# Side-chain swaps in a minibinder against a MutT/nudix protein

The target was a MutT/nudix family protein from Actinomycetes, possibly a single domain of it, and the binder was a 94-residue minibinder.

Target sequence: MPRRTLPRVTHHLIESRALEAAIRDAREATTVHDNALEWLLRPDAVSSGPLASEVWAFDTTLTRILLIDHRWRGWVPPGGKVDPGETPREAARRELFEETGVRAELLGTPATATVRSYHPDWKATMGLTYVAVLDRETPLTPEKGQPAAWRRLDEPWQGWFPEDRLRMRQHAALLAPRA

Starting design: GFEEELEELLERIERLRERGRRGDPYRELFRDFKEFLDKLFKLIRKYPRFRELFDEYFPPNDPKGFDIDDEIVDRLIEFLREARENPERYRSLS

Backbone model:
Amino acid sequence: MPRRTLPRVTHHLIESRALEAAIRDAREATTVHDNALEWLLRPDAVSSGPLASEVWAFDTTLTRILLIDHRWRGWVPPGGKVDPGETPREAARRELFEETGVRAELLGTPATATVRSYHPDWKATMGLTYVAVLDRETPLTPEKGQPAAWRRLDEPWQGWFPEDRLRMRQHAALLAPRA
Amino acid sequence: GFEEELEELLERIERLRERGRRGDPYRELFRDFKEFLDKLFKLIRKYPRFRELFDEYFPPNDPKGFDIDDEIVDRLIEFLREARENPERYRSLS
Repeated sequence: MPRRTLPRVTHHLIESRALEAAIRDAREATTVHDNALEWLLRPDAVSSGPLASEVWAFDTTLTRILLIDHRWRGWVPPGGKVDPGETPREAARRELFEETGVRAELLGTPATATVRSYHPDWKATMGLTYVAVLDRETPLTPEKGQPAAWRRLDEPWQGWFPEDRLRMRQHAALLAPRA
Repeated sequence: GFEEELEELLERIERLRERGRRGDPYRELFRDFKEFLDKLFKLIRKYPRFRELFDEYFPPNDPKGFDIDDEIVDRLIEFLREARENPERYRSLS
């Protein structure tokens, strides 16, 4: 009897341009978590599935962050997978626009590099975080069913990675002018 | 047993998927999904053949990665339905 075939899965190899950009950005990131740079330098990094990237878009007072309310992940920064032909920075810019309607310049210095999973027994994903600073009155055009909103950094929100708010607050403090 | 736990997992994720289609609010949805993942991986750890099926559906270099989205949730449902259709294949503890 014929066996039912499994769904077709196309394996992803990280393109050299994207991986080289990710390594450079992880080296320059303000904070590297989870030994993410060492993770990227391993020989098998190219076959670990796609990279992810996201944007921490702060308002000009550095007291609010632009988030989207993801159906499965709760409140998270705009972001997603790096597509073929993109660097992580290019993907972050694209995802910011797709999910919020915002076109913004990303700062040269990335905020973080991470290696995180949705469960300890599930494979982790390498992520890069870029930064924008923009007027909170900038018009938003979020995707249908996925609200976008400015959230105060000093008030908690519900999202998959609870450590994000503290990390964002710490980064905002580093961005602030010194007195 | 395996069949009962498997049916409970499938009912949980199908219910979660339906709640996700209905819209706002989602906040308890992600918490319930985290609980589902804990129970799922406990079952995967217990049954080696079930783990093998999971690895076929979610190989290490999956082009979707492992970010939770609608497509990954739908694939989890397909994986669980395959196991339910043939539970004798996957309930062996060896």

All structures and outcomes here were computed rather than measured, so any effect on binding is a prediction.

The starting design laid helix 2 across an aromatic surface. Its F30, F33, L37 and F41 together covered the target's W72, W122 and W160, while its R45 formed a salt bridge with target D121. A long binder loop ran past target H11, H12 and Y118, and D70 on binder helix 4 paired with target R71. Each variant was made from the best design so far, called the template, and compared with it.

## 1. F41T and P63S

Binder F41, on helix 2, rested against target H119, D121 and W122, and P63, in the long loop, touched target V9. The variant ranked far worse and was dropped.

T41 hydrogen-bonded to target H119 but no longer reached D121 or W122, S63 only grazed target P50, and the binder shifted. Threonine was probably too small to replace the ring, though the loop swap may have contributed.

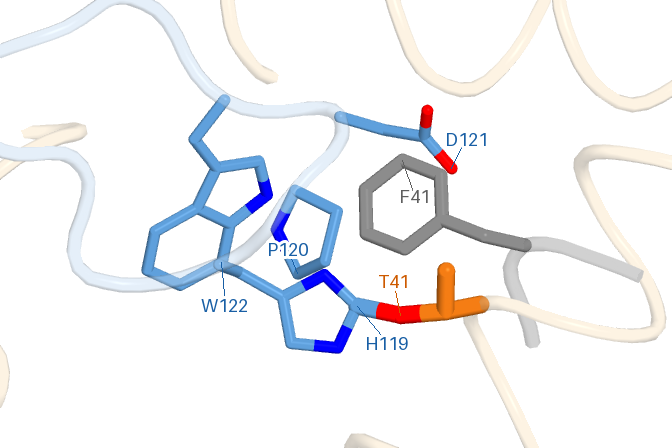
F41T beside target H119, P120, D121 and W122, with the old side chain gray, the new one orange and target residues blue. In every panel, a dashed line is a polar contact in that particular model; some don't hold up in repeat predictions, and the text doesn't count them.

## 2. G20D and F30L

The backbone of G20, on binder helix 1, hydrogen-bonded to target R71. F30, on helix 2, lay against target R73, G74 and Q158 through W160. The ranking hardly moved, so the template stayed.

D20 formed a salt bridge with target R71 and touched W72, while L30 gave up target G74 and Q158. A gain may have offset a loss, or both swaps may have mattered little.

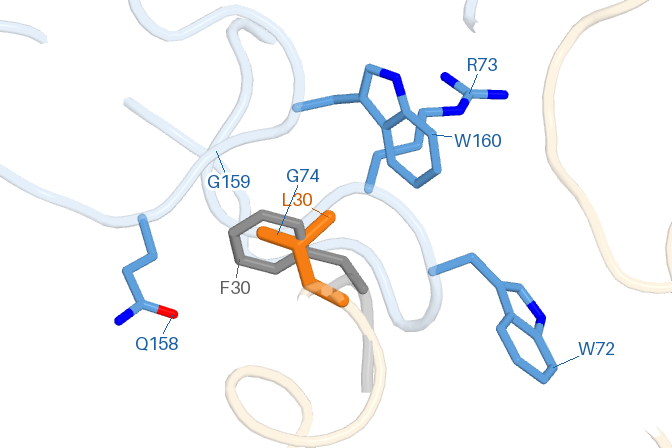
F30L with target W72, R73, G74, Q158, G159 and W160.

## 3. F41N and E56A

These swaps replaced the binder ring lying on target H119, D121 and W122, and a helix 3 glutamate touching target L6. The result ranked far worse than the template.

N41 hydrogen-bonded to target H119 and W122, and A56 merely brushed target P7. Both variants with a small polar residue at 41 had fared badly, suggesting that hydrogen bonds could not replace broad aromatic contact, although neither swap was tested alone.

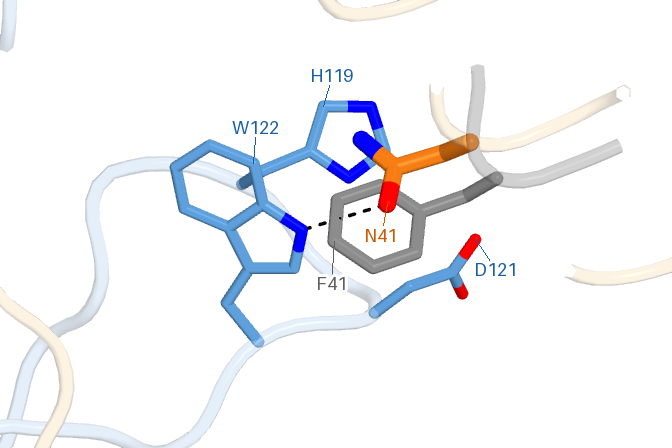
F41N with target H119, D121 and W122.

## 4. R27M and V73F

Binder R27, on helix 2, touched target Q158 and sat near the like charge of target R151. V73, on helix 4, met target W72. This pair ranked worse and was set aside.

M27 kept the Q158 contact without the charge repulsion, and F73 still met W72. Elsewhere, hydrogen bonds to target R73 and W160 disappeared. The bulkier phenylalanine may have disturbed its neighbors, but the contacts did not settle the cause.

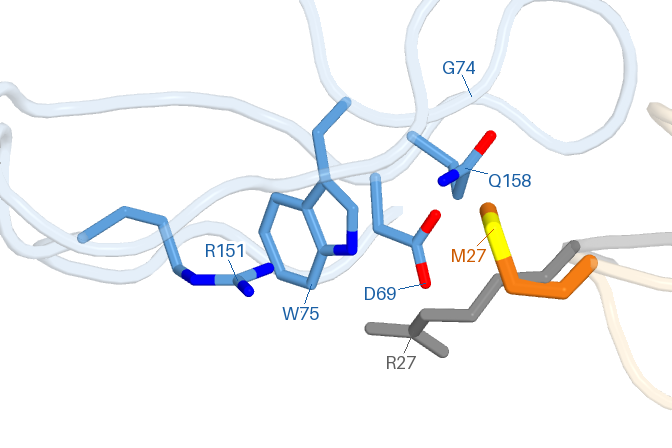
R27M with target D69, G74, W75, R151 and Q158.

## 5. D69L and R75K

The binder's loop residue D69 lightly touched target H70 and W72, while its R75, on helix 4, had no lasting contact. With both swapped, the design ranked far worse.

L69 settled against target W72 and the binder moved, with its N61 no longer resting on target H11. Possibly the leucine, drawn to the tryptophan's hydrophobic face, pulled the loop out of position.

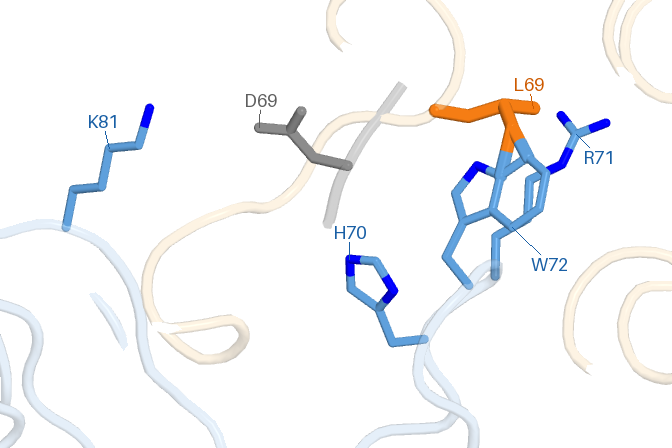
Binder D69L with target H70, R71, W72 and K81.

## 6. G20A and I68P

Binder G20 offered only its backbone hydrogen bond to target R71. I68, in the loop, touched target W72, Y118 and W122, and its backbone bonded to target R73. The variant ranked better and became the template.

Both backbone bonds survived. A20 added contact with target W72, and P68 lay against target R73 and Y118. Alanine favors a helix more than glycine does, and proline restricts a loop, so either swap may have helped hold the binder in a fitting shape.

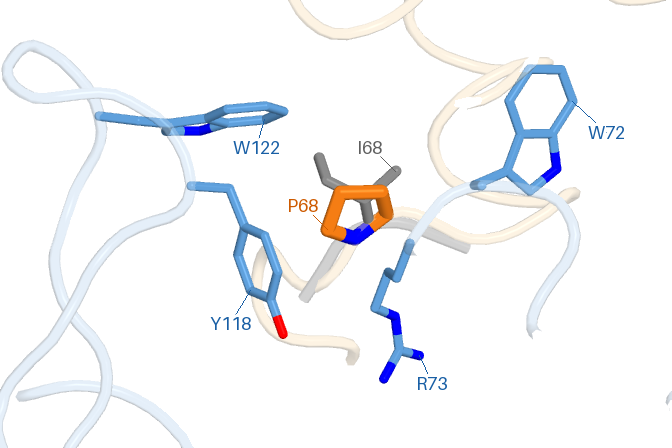
I68P with target W72, R73, Y118 and W122.

## 7. D38S and D69S

Two binder aspartates became serines: D38 on helix 2, which hydrogen-bonded to target H119, and loop residue D69, which skimmed target H70 and W72. The variant ranked about level with the template and was not kept.

S38 lost the hydrogen bond, which therefore seemed dispensable, and S69 kept the same faint contacts. Set beside variant 5, this suggested that position 69 accepted a small polar residue more readily than a hydrophobic one.

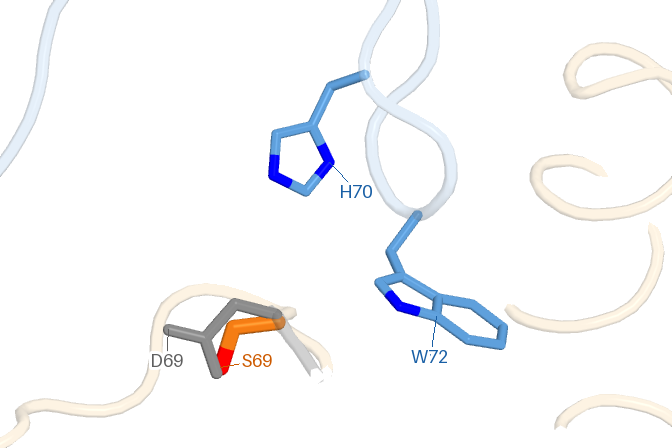
Binder D69S with target H70 and W72.

## 8. L53A and Y57F

On binder helix 3, L53 touched target L6, and Y57 touched target L6 and P7. Swapping them left the ranking essentially unchanged.

Neither new residue held a steady contact, and binder E56 also let go of L6. This patch near the target's N-terminus apparently added little to predicted binding.

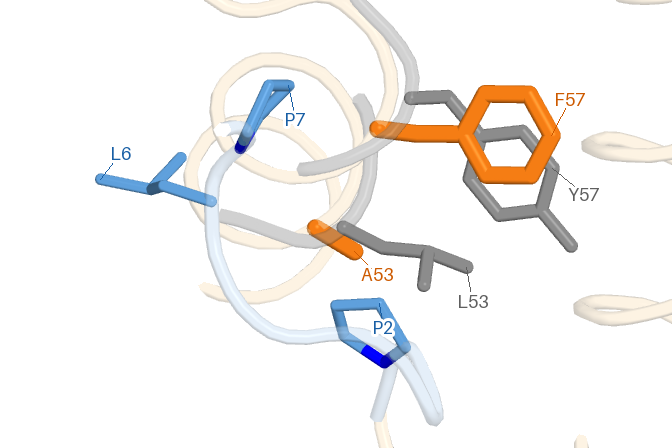
Y57F and L53A with target P2, L6 and P7.

## 9. F33L and E85G

Binder F33, on helix 2, bridged target W72 and W160, whereas E85, on helix 4, made no consistent contact. The design ranked about the same, and the template stood.

L33 still reached both tryptophans, so a sizable hydrophobic side chain appeared sufficient there, even without a ring.

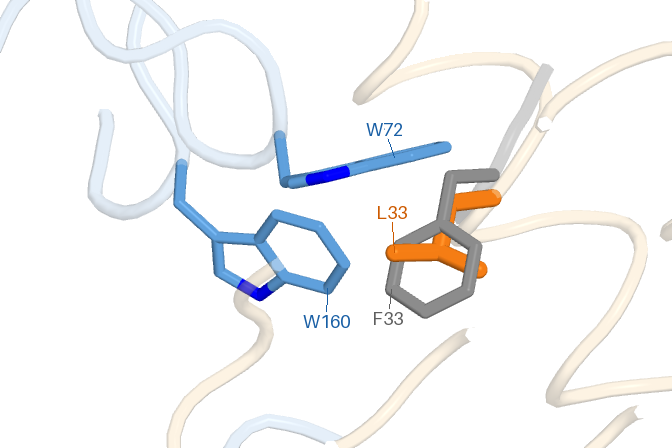
F33L with target W72 and W160.

## 10. L29I and E56K

L29, on binder helix 2, leaned on target R71 and W72, and E56, on helix 3, met target L6. This variant ranked neither clearly better nor worse.

I29 retained only W72, and K56 had no regular partner. Tolerance of a charge reversal at 56 again suggested that the L6 patch was peripheral.

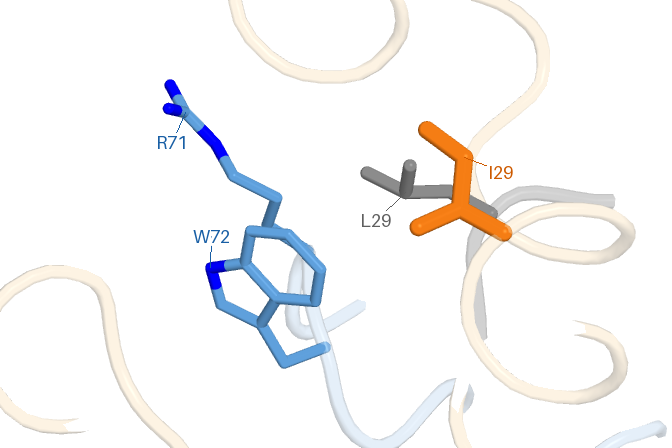
L29I with target R71 and W72.

## 11. Y26N and D67T

Binder Y26, on helix 2, lay against target D69, H70 and R71 and hydrogen-bonded to the backbone of target G145. D67, in the binder loop, touched target Y118. Together the swaps ranked better, and both were carried into the template.

N26 preserved those contacts and added a hydrogen bond to the backbone of target D69. T67 reached target R73 as well as Y118. The short amide may have suited the exposed backbone groups, and threonine may have fitted more snugly, but their shares could not be separated.

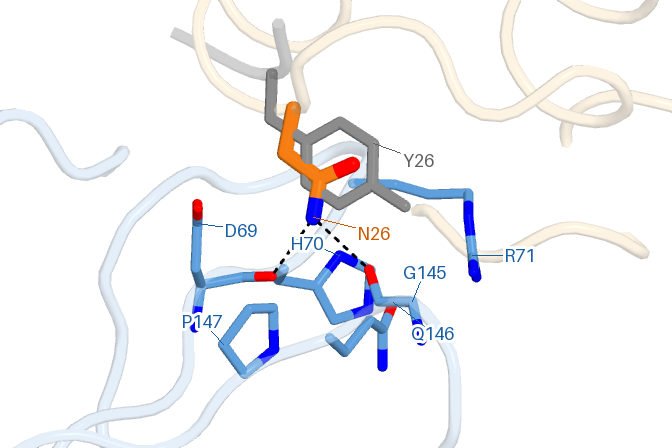
Y26N with target D69, H70, R71, G145, Q146 and P147.

## 12. I72M and R81Q

Both swaps fell on binder helix 4, where I72 touched target W122 and R81 had no stable partner. No real change in rank followed, and neither was adopted.

M72 stayed on W122, so one hydrophobic side chain apparently substituted for another. Binder N61 lost its backbone bond to target H12 without evident cost.

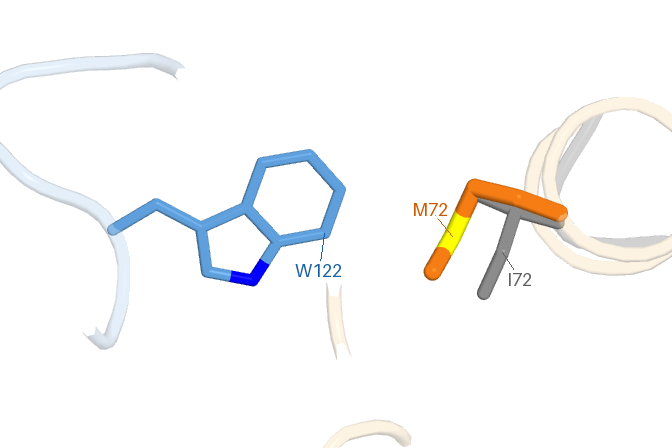
I72M with target W122.

## 13. R45K and P68S

Binder R45, on helix 2, paired with target D121, and P68, in the loop, rested on target R73 and Y118. Against the template, this combination ranked far worse.

K45 maintained the salt bridge, but S68 lost steady contact and the binder repositioned. Its N61 lost hydrogen bonds to target H11 and H12, and its F66 left target W122. A loosened loop seemed the likelier cause, though the lysine could not be excluded.

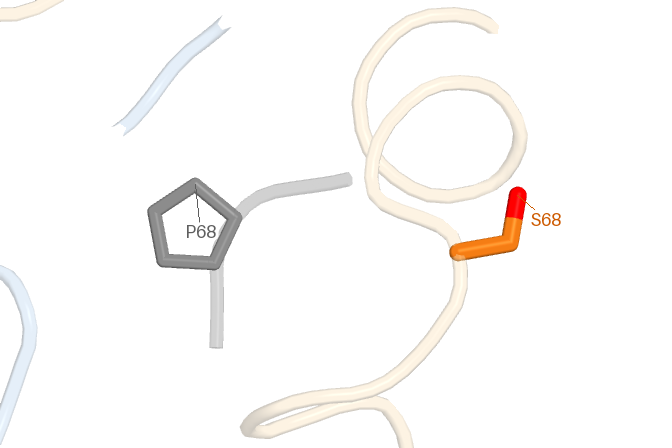
P68S, with the old binder overlaid on the new pose and no target residue near enough to draw.

## 14. L29D and F58V

In this template, binder L29 on helix 2 touched target R71, and F58 in the loop touched target W122. The variant ranked roughly even, leaving the template in place.

D29 gained a salt bridge with R71, V58 scarcely reached W122, and the binder shifted. The new charge pair may have compensated for the lost hydrophobic contact.

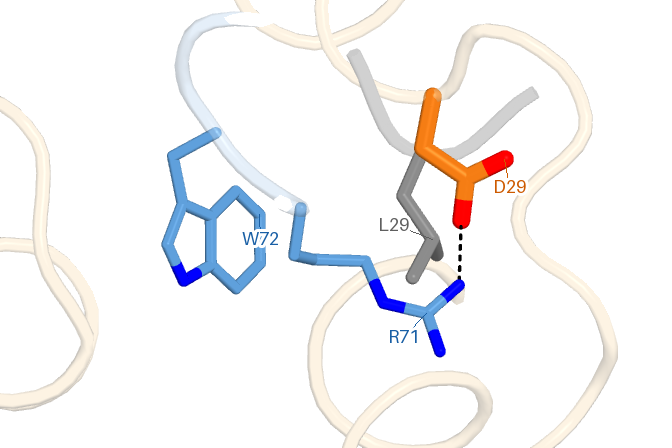
L29D with target R71 and W72.

## 15. F30Y and L37K

On binder helix 2, F30 nestled between target W72 through G74 and Q158 through W160, while L37 spanned target W122 and W160. These swaps ranked far worse and were discarded.

Y30 hydrogen-bonded to the backbone of target G159 but left W72. K37 lost target W122, and binder N61 came away from target H11 and H12. Placing a charge in a hydrophobic site was plausibly costly, although the added hydroxyl might also have interfered.

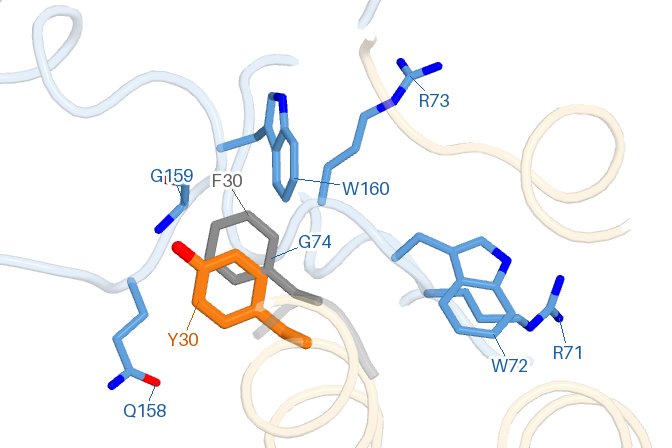
F30Y with target R71 through G74 and Q158 through W160.

## The resulting design

The best design was variant 11, which carried G20A, Y26N, D67T and P68 from the I68P swap. It ranked far better than the start, and its interface was predicted with confidence.

Final sequence: GFEEELEELLERIERLRERARRGDPNRELFRDFKEFLDKLFKLIRKYPRFRELFDEYFPPNDPKGFTPDDEIVDRLIEFLREARENPERYRSLS

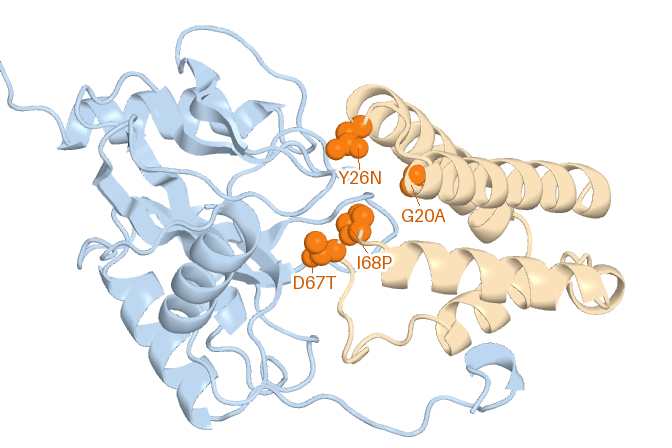
The whole final complex, with the target pale blue, the binder pale orange and side chains that differ from the start as orange spheres.

## What this target wants

The predictions favored hydrophobic cover over target W72, W122 and W160, supplied mainly by binder F30, F33, L37 and F41 and flanked by salt bridges from binder R45 to target D121 and binder D70 to target R71. Leucine was tolerated at binder positions 30 and 33, and methionine at 72. Contacts with target L6 appeared expendable.

Around that core, the predictions favored two pairs of binder residues. One combined a small A20 against target W72 with a rigid P68 against target R73 and Y118. The other combined N26, an amide bonding to the target's backbone, with a compact T67 beside the proline.

The changes to avoid, each seen only alongside a second swap, were small polar residues at binder position 41, serine at 68, leucine at 69, lysine at 37 together with tyrosine at 30 and, more tentatively, a bulky ring at 73.